A minibinder against methylmalonyl-CoA epimerase

The binder covers a surface of methylmalonyl-CoA epimerase made up largely of loops and short helical segments, where charged side chains lie alongside nonpolar ones and exposed backbone. It is an 83-residue minibinder with three helices. Every structure and outcome described here is computed, and none is measured.

Target sequence: MIGQLNHIAIAVPNLEEAASVYRNILGAKVTDPVALPEHGVTTVFVELPNTKIELLEALGDDSPIAGFIERNPKGGMHHICLEVGDIMEARDKLIAEGAHFAGSDEPKNGAHNKLVLFMHPKDFCGTLIELEQV

Starting binder sequence: KKKKKRKKLKKKFRKIYRKLLKEFVEIAEEEGVSDEDIESFLTFADFNFSNFLNSEKLTSDKSGKEFLDWLIDKMLEALEEAQ

The predicted pose of the binder on its target:
């Protein structure tokens, strides 16, 4: 059911500073910031040959990562996104295995206009897993 | 007008939510729940609260209270599962 690692998301307290570390110290290619107010974040991507790292800064009072940053003021890994070929098939199998969802068990369009599901961290060693249909 | 009412409701329920999370953490620590399990639950709670606030579902004190009652039930489940 699982394909490629689409991205690793890292929540950061200051996006410009984090992007500078990846760009200038690690020598990575980093995209320009993109504000996604409907998702409560501003993002950049650290582009790698085989995947990408998504750096996330809280945007607005309703941001899903505001609490995470408050508890982890230096930032940290927030979620991992894995690709699936058929998200409804993946959903149905996960339900049959007794897995729990972090939100709705119905796929919704994510930030990239692809269907996504988020899984409860308790089933994945404390890791918030995003599934994205390719 | 609807936008201003929702803004007031969001501020109110954000304040209650933060207080409720602090109480949950205190109880969980007293009951010996690991830091990892506490953070896992807080990640789950923040995700759901953000989705609730960004949806059209928060329309009144009643709908906010229903969300909080649901969250309290999940908190109790998390505490029970950690035992």
């Amino acid at each position: 059911m699982i394909g490629q690692l689409n991205h690793i998301a890292i929540a950061v307290p200051n996006l410009e500073e984090a992007a500078s570390v990846y760009r200038n110290i690690l020598g990575a290619k980093v995209t320009d910031p993109v504000a996604l107010p409907e998702h409560g974040v501003t993002t950049v991507f650290v582009e790698l040959p085989n995947t990408k790292i998504e750096l996330l800064e809280a945007l607005g009072d309703d941001s899903p990562i505001a609490g995470f940053i408050e508890r982890n003021p230096k930032g940290g890994m927030h979620h991992i996104c894995l690709e699936v070929g058929d998200i409804m098939e993946a959903r149905d199998k996960l339900i049959a295995e007794g897995a729990h969802f972090a939100g709705s068990d119905e796929p919704k369009n994510g930030a990239h206009n692809k269907l996504v599901l988020f899984m409860h961290p308790k089933d994945f060693c404390g890791t918030l897993i995003e599934l994205e249909q390719v | 007008k609807k936008k201003k009412k929702r803004k007031k409701l969001k501020k109110k329920f954000r304040k209650i939510y933060r207080k409720l999370l602090k109480e949950f953490v205190e109880i969980a620590e007293e009951e010996g729940v690991s830091d990892e399990d506490i953070e896992s639950f807080l990640t789950f709670a923040d995700f759901n609260f953000s989705n609730f606030l960004n949806s059209e579902k928060l329309t009144s004190d009643k709908s906010g209270k229903e969300f909080l009652d649901w969250l309290i039930d999940k908190m109790l489940e998390a505490l029970e599962e950690a035992q």

In the starting model, binder helix 2 supplies most of the interface. Its E39 and D46 form salt bridges with target R71, and its L42 lies against the same arginine. Binder T43 meets target P121 and L128, binder F44 meets target A102 and H120, and binder F47 covers target A102, G103 and F118. Binder N48 and S50 hydrogen-bond to the target backbone at A102 and D62, respectively. From helix 1, K10 and R14 pair with target D62, and from helix 3, E81 pairs with target K122.

All mutations are in the binder. Each round is built on and compared with the baseline, the best design up to that point.

Round 1. Predicted affinity for the N51M variant stays about the same. N51, on helix 2, has no steady contact with the target, whereas the longer methionine reaches target G103. A glycine offers little surface to bury, which may explain why the new contact adds no clear benefit. The baseline is unchanged.

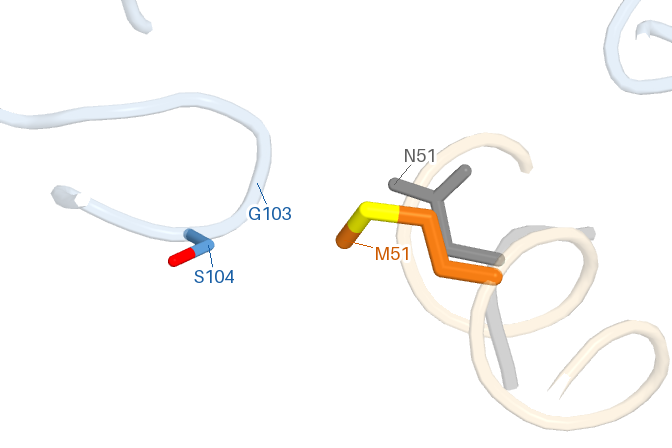
N51M near target G103 and S104, with the old side chain in gray, the new one in orange and target residues in blue, as in all close-ups. Dashes in these pictures mark polar contacts in a single prediction; a bond that most other predictions lack is treated as absent in the text.

Round 2. Checked in silico, D46Q with E81Y looks like a large downgrade. In the baseline, D46 on helix 2 pairs with target R71, and E81 on helix 3 with target K122. Both replacements are neutral and cannot form those salt bridges. The variant has no reliably modelled placement on the target, so its contacts cannot be read and the loss cannot be divided between the mutations. Neither is kept.

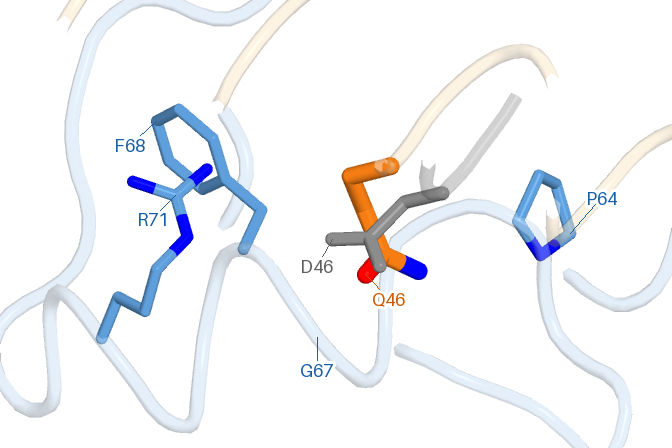
D46Q with target P64, G67, F68 and R71.

Round 3. R14M with D46Y greatly weakens predicted binding. R14, on helix 1, lies against target D61 and forms a salt bridge with target D62, while D46 pairs with target R71. Methionine and tyrosine remove both charges, and the binding geometry again becomes uncertain. D46 is the position shared with round 2, which makes it a suspect, although neither round isolates it. The baseline stands.

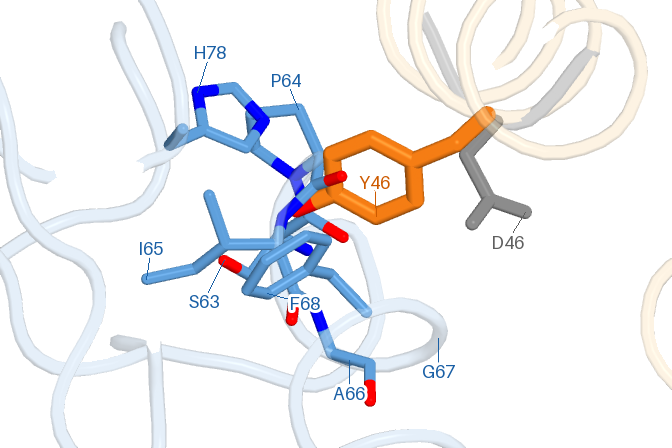
D46Y, with the variant laid onto the earlier design's pose, beside target S63, P64, I65, A66, G67, F68 and H78.

Round 4. Predicted affinity for the variant carrying K19E and D69N is essentially unchanged. Position 19 on helix 1 and position 69 on helix 3 make no steady target contact before or after mutation. Reversing one charge and removing another appears to matter little away from the interface. The pair is not carried forward.

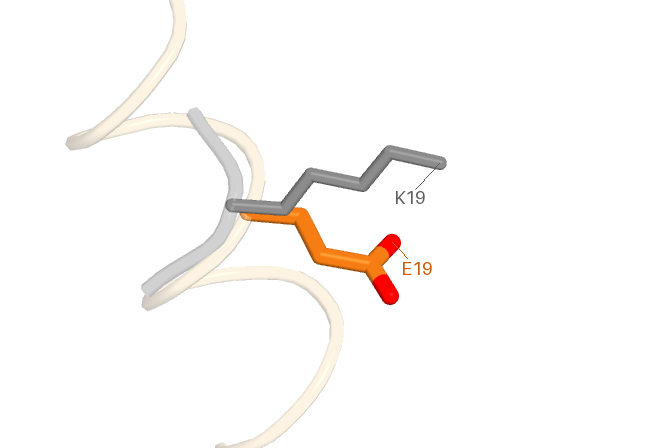
K19E, with no target residue close enough to be drawn.

Round 5. In the model, S40G with F44Y looks like an upgrade. S40, on helix 2, only grazes target H120, P121 and G126, and glycine remains in marginal contact with the latter two. One turn along, tyrosine keeps the phenylalanine's contacts with target A102 and H120, while binder T43 loses contact with target P121. Removing the serine side chain may ease the helix's approach, or the tyrosine hydroxyl may suit a partly exposed site, but the contacts do not explain the gain or assign it to either mutation. Both enter the baseline.

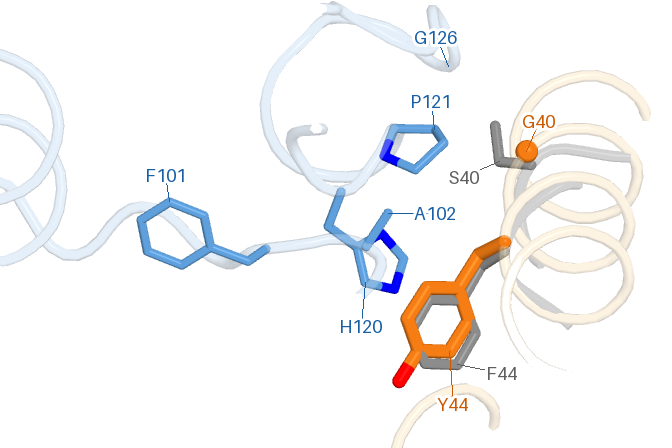
F44Y and S40G with target F101, A102, H120, P121 and G126.

Round 6. T43I improves predicted binding. Threonine at this helix 2 position touches target L128, and isoleucine keeps that contact while also reaching target F68. Both residues are beta-branched, but isoleucine is larger and has no hydroxyl, so it probably suits these nonpolar neighbors better. Elsewhere, binder E39 gains a hydrogen bond to target N72, and binder R14 no longer rests against target D61. T43I is carried forward.

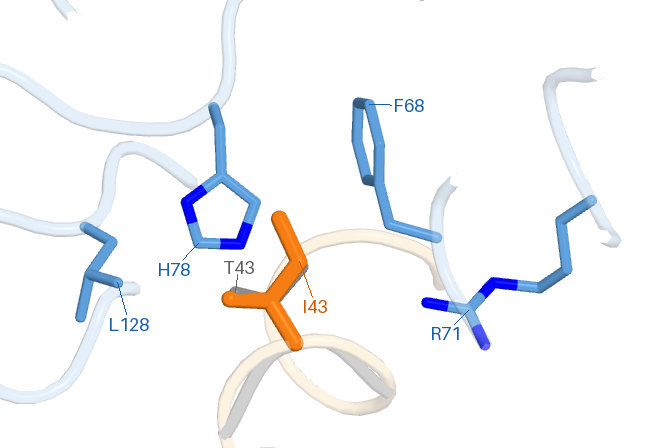
T43I with target F68, R71, H78 and L128.

Round 7. Predicted affinity for the E39Y variant goes down. E39, on helix 2, lies against target F68, forms a salt bridge with target R71 and hydrogen-bonds to target N72. Tyrosine retains the F68 contact but trades the polar interactions for a hydrogen bond to the backbone of target M77. Binder R14, I43 and D46 also gain contacts, with target D61, H78 and G67 respectively. These additions apparently do not make up for the lost carboxylate, and the baseline keeps E39.

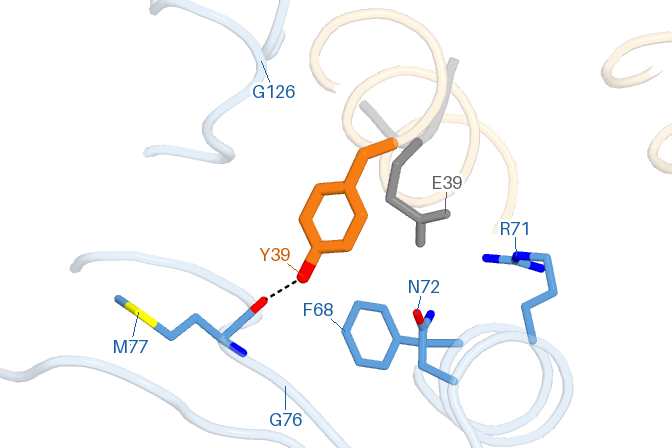
E39Y with target F68, R71, N72, G76, M77 and G126.

Round 8. By computation, G40L with I43M looks like a major downgrade. Leucine presses against target P121 and G126, which glycine only brushes, and methionine meets the same target F68 and L128 as isoleucine. Binder K10 loses its close packing with target D62 and binder E39 with target F68, while binder R14 regains target D61. The leucine may crowd the target loop and shift the helix, or the flexible methionine may fit less snugly; the round cannot separate these possibilities. Both mutations are dropped.

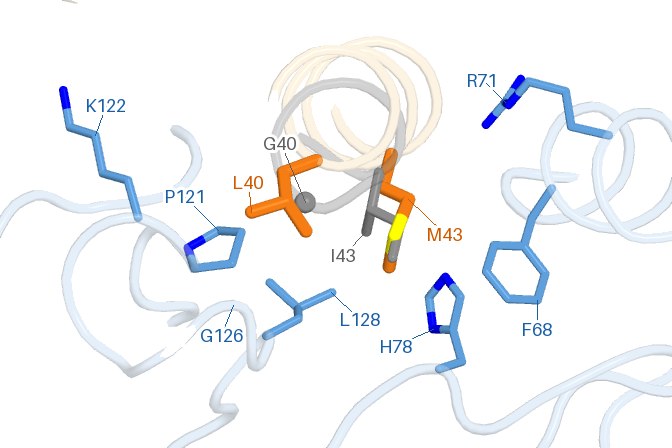
I43M and G40L with target F68, R71, H78, P121, K122, G126 and L128.

Round 9. E81K sharply weakens modelled binding. The glutamate on helix 3 forms a salt bridge with target K122, whereas lysine puts a positive charge close to that same positive side chain. Binder N48 also loses its hydrogen bond to the backbone of target A102, although binder I43 gains contact with target H78. Turning attraction into repulsion is the likely cause, and lost attraction here may also have contributed in round 2. E81 stays.

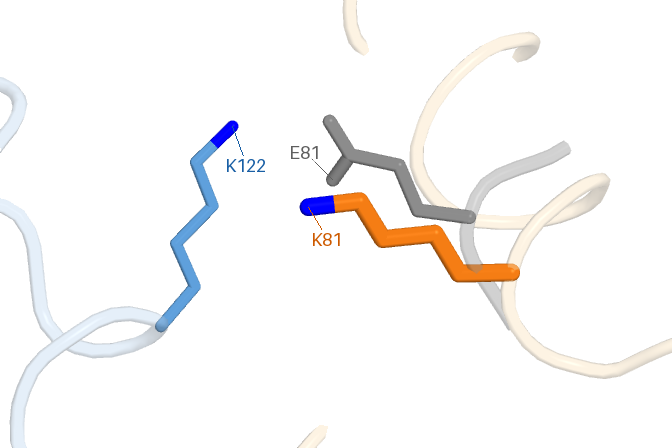
E81K with target K122.

Round 10. Predicted affinity for the E39M variant falls steeply. Methionine preserves the contact with target F68 but cannot replace the glutamate's salt bridge to target R71 or its hydrogen bond to target N72. On helix 1, R14 gains contact with target D61, including a backbone hydrogen bond, and R18 reaches target E70, without rescuing the design. Taken with round 7, this suggests that nonpolar contact alone is insufficient at position 39. The baseline is retained.

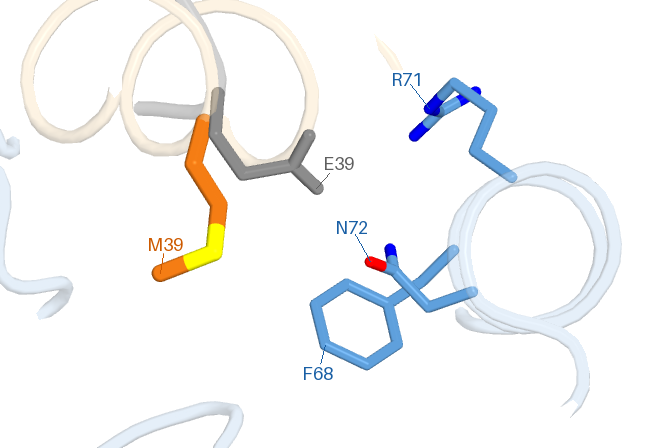
E39M with target F68, R71 and N72.

Round 11. Evaluated in silico, F47I looks like an upgrade. The phenylalanine on helix 2 covers target A102, G103 and F118. Isoleucine keeps A102, gives up the others and reaches target L128, which binder I43 also touches. Binder R14 regains contact with target D61, while binder N48 loses its hydrogen bond to the backbone of target A102. A compact, branched side chain may seat better than a ring between A102 and L128. F47I joins the baseline.

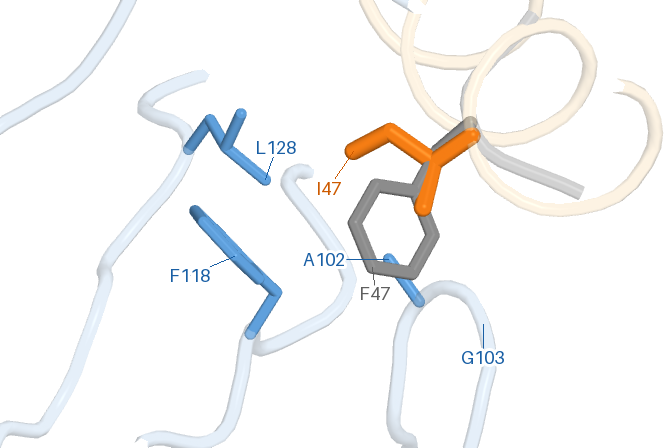
F47I with target A102, G103, F118 and L128.

Round 12. D46A with I47M severely weakens predicted binding. In the baseline, these helix 2 neighbors provide a salt bridge to target R71 and nonpolar contact with target A102 and L128. Alanine removes the charge, and methionine replaces a branched side chain with a more flexible one. The model settles on no dependable arrangement of the complex. This resembles the earlier D46 variants and leaves the effect of I47M itself unknown. Neither mutation is kept.

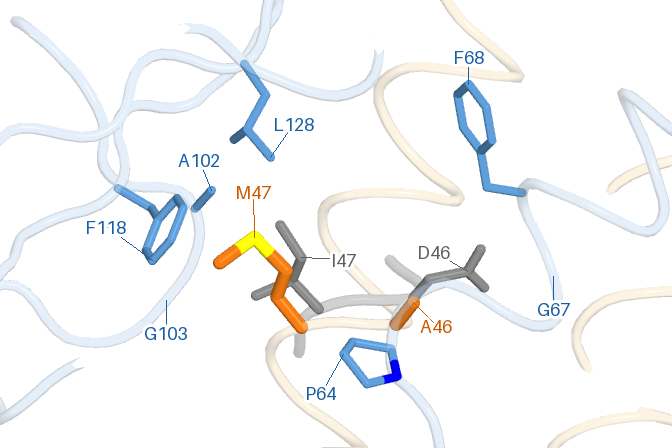
I47M and D46A with target P64, G67, F68, A102, G103, F118 and L128.

Round 13. Predicted affinity for the variant carrying L21V and E36N goes up. Position 21, on helix 1, has no steady target contact as either leucine or valine. E36, on helix 2, only skims target C125 and G126, whereas asparagine hydrogen-bonds to the backbone of C125. Its short, neutral amide can donate a hydrogen bond as well as accept one, which suits exposed backbone. That bond is a plausible source of the gain, but an effect of L21V within the binder cannot be excluded. Both are carried forward.

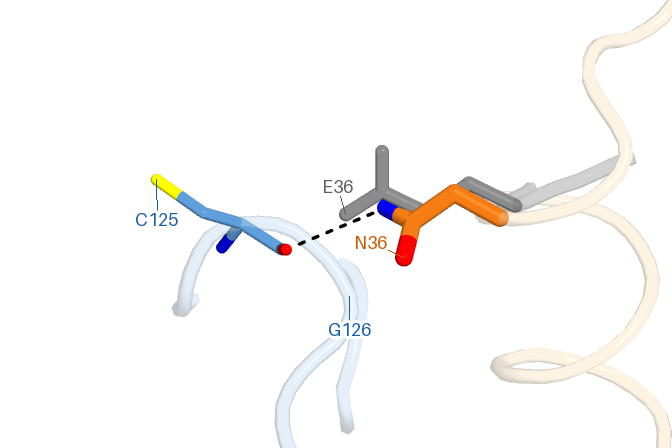
E36N with target C125 and G126.

Round 14. Modelled alone on the current baseline, K19E looks neutral. Neither lysine nor glutamate at this helix 1 position engages the target steadily. As in round 4, the charge here seems unimportant to the interface, and the baseline keeps K19.

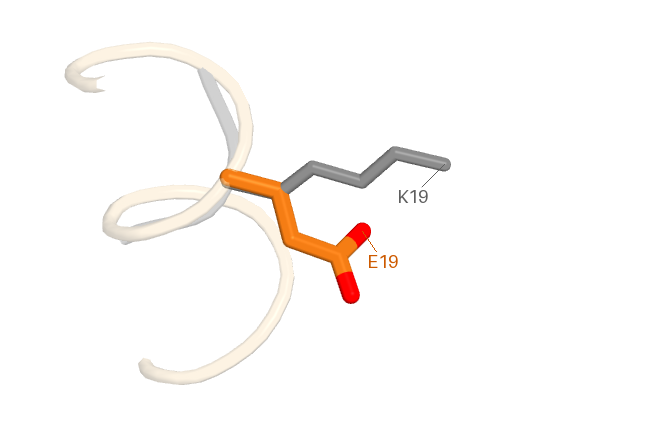
K19E, with no target residue near enough to appear.

Round 15. E30K has no appreciable effect on predicted binding. This helix 1 position makes no steady target contact with either charge. The contrast with E81K suggests that the cost of a charge reversal depends on having a charged partner nearby. The mutation is not adopted.

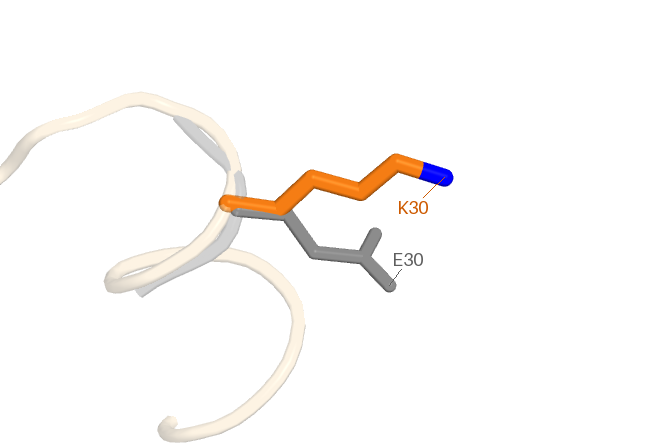
E30K, with no target residue within drawing range.

Round 16. Predicted affinity for the D46F variant drops sharply. Phenylalanine replaces the aspartate that pairs with target R71 with a bulky, uncharged ring, and the binder can no longer be placed with confidence. This single mutation isolates position 46. Glutamine, tyrosine and alanine accompany the same result in earlier rounds despite their different sizes, so loss of the negative charge is the simplest shared explanation. D46 stays.

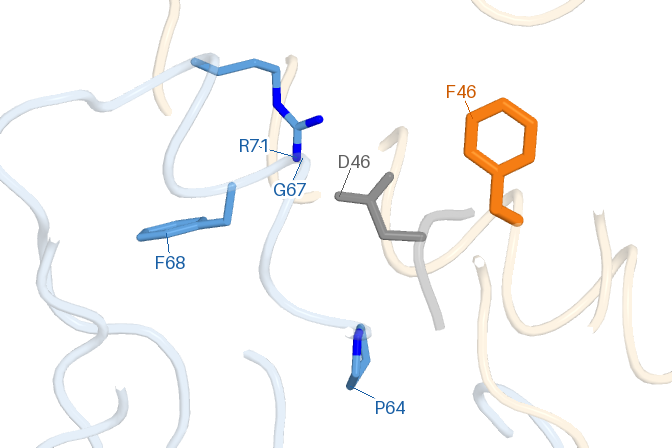
D46F, with the variant laid onto the earlier design's pose, beside target P64, G67, F68 and R71.

The best design overall comes from round 13 and carries L21V, E36N, S40G, T43I, F44Y and F47I. Its predicted binding is far better than that of the starting design, and its interface is modelled with confidence.

Final binder sequence: KKKKKRKKLKKKFRKIYRKLVKEFVEIAEEEGVSDNDIEGFLIYADINFSNFLNSEKLTSDKSGKEFLDWLIDKMLEALEEAQ

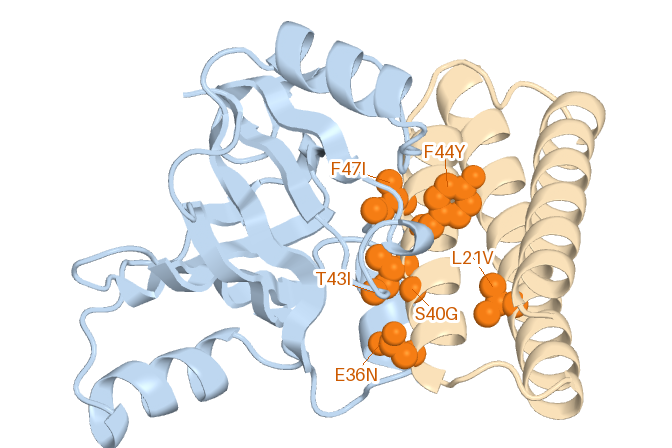
The whole final complex, with the target in pale blue, the binder in pale orange and side chains that differ from the start as orange spheres.

Against this target, the predictions favor a helix that combines a nonpolar center with acidic side chains facing the target's basic ones. Binder E39 and D46 pair with target R71, and binder E81 with target K122. Isoleucine is favored at binder position 43, against target F68, H78 and L128, and at position 47, against target A102 and L128. Glycine at 40 with tyrosine at 44 is favored as a pair, as is asparagine at 36 with valine at 21.

In the final model, binder N36, N48 and S50 hydrogen-bond to the target backbone at C125, G103 and D62, respectively. Binder K10, R14 and R18 supply positive charge to the acidic patch of target D61, D62 and E70, although none of these three is tested alone. The predictions argue against removing the carboxylate at binder position 39 or 46, placing a positive charge at 81, or combining leucine at 40 with methionine at 43, even where the change adds contacts.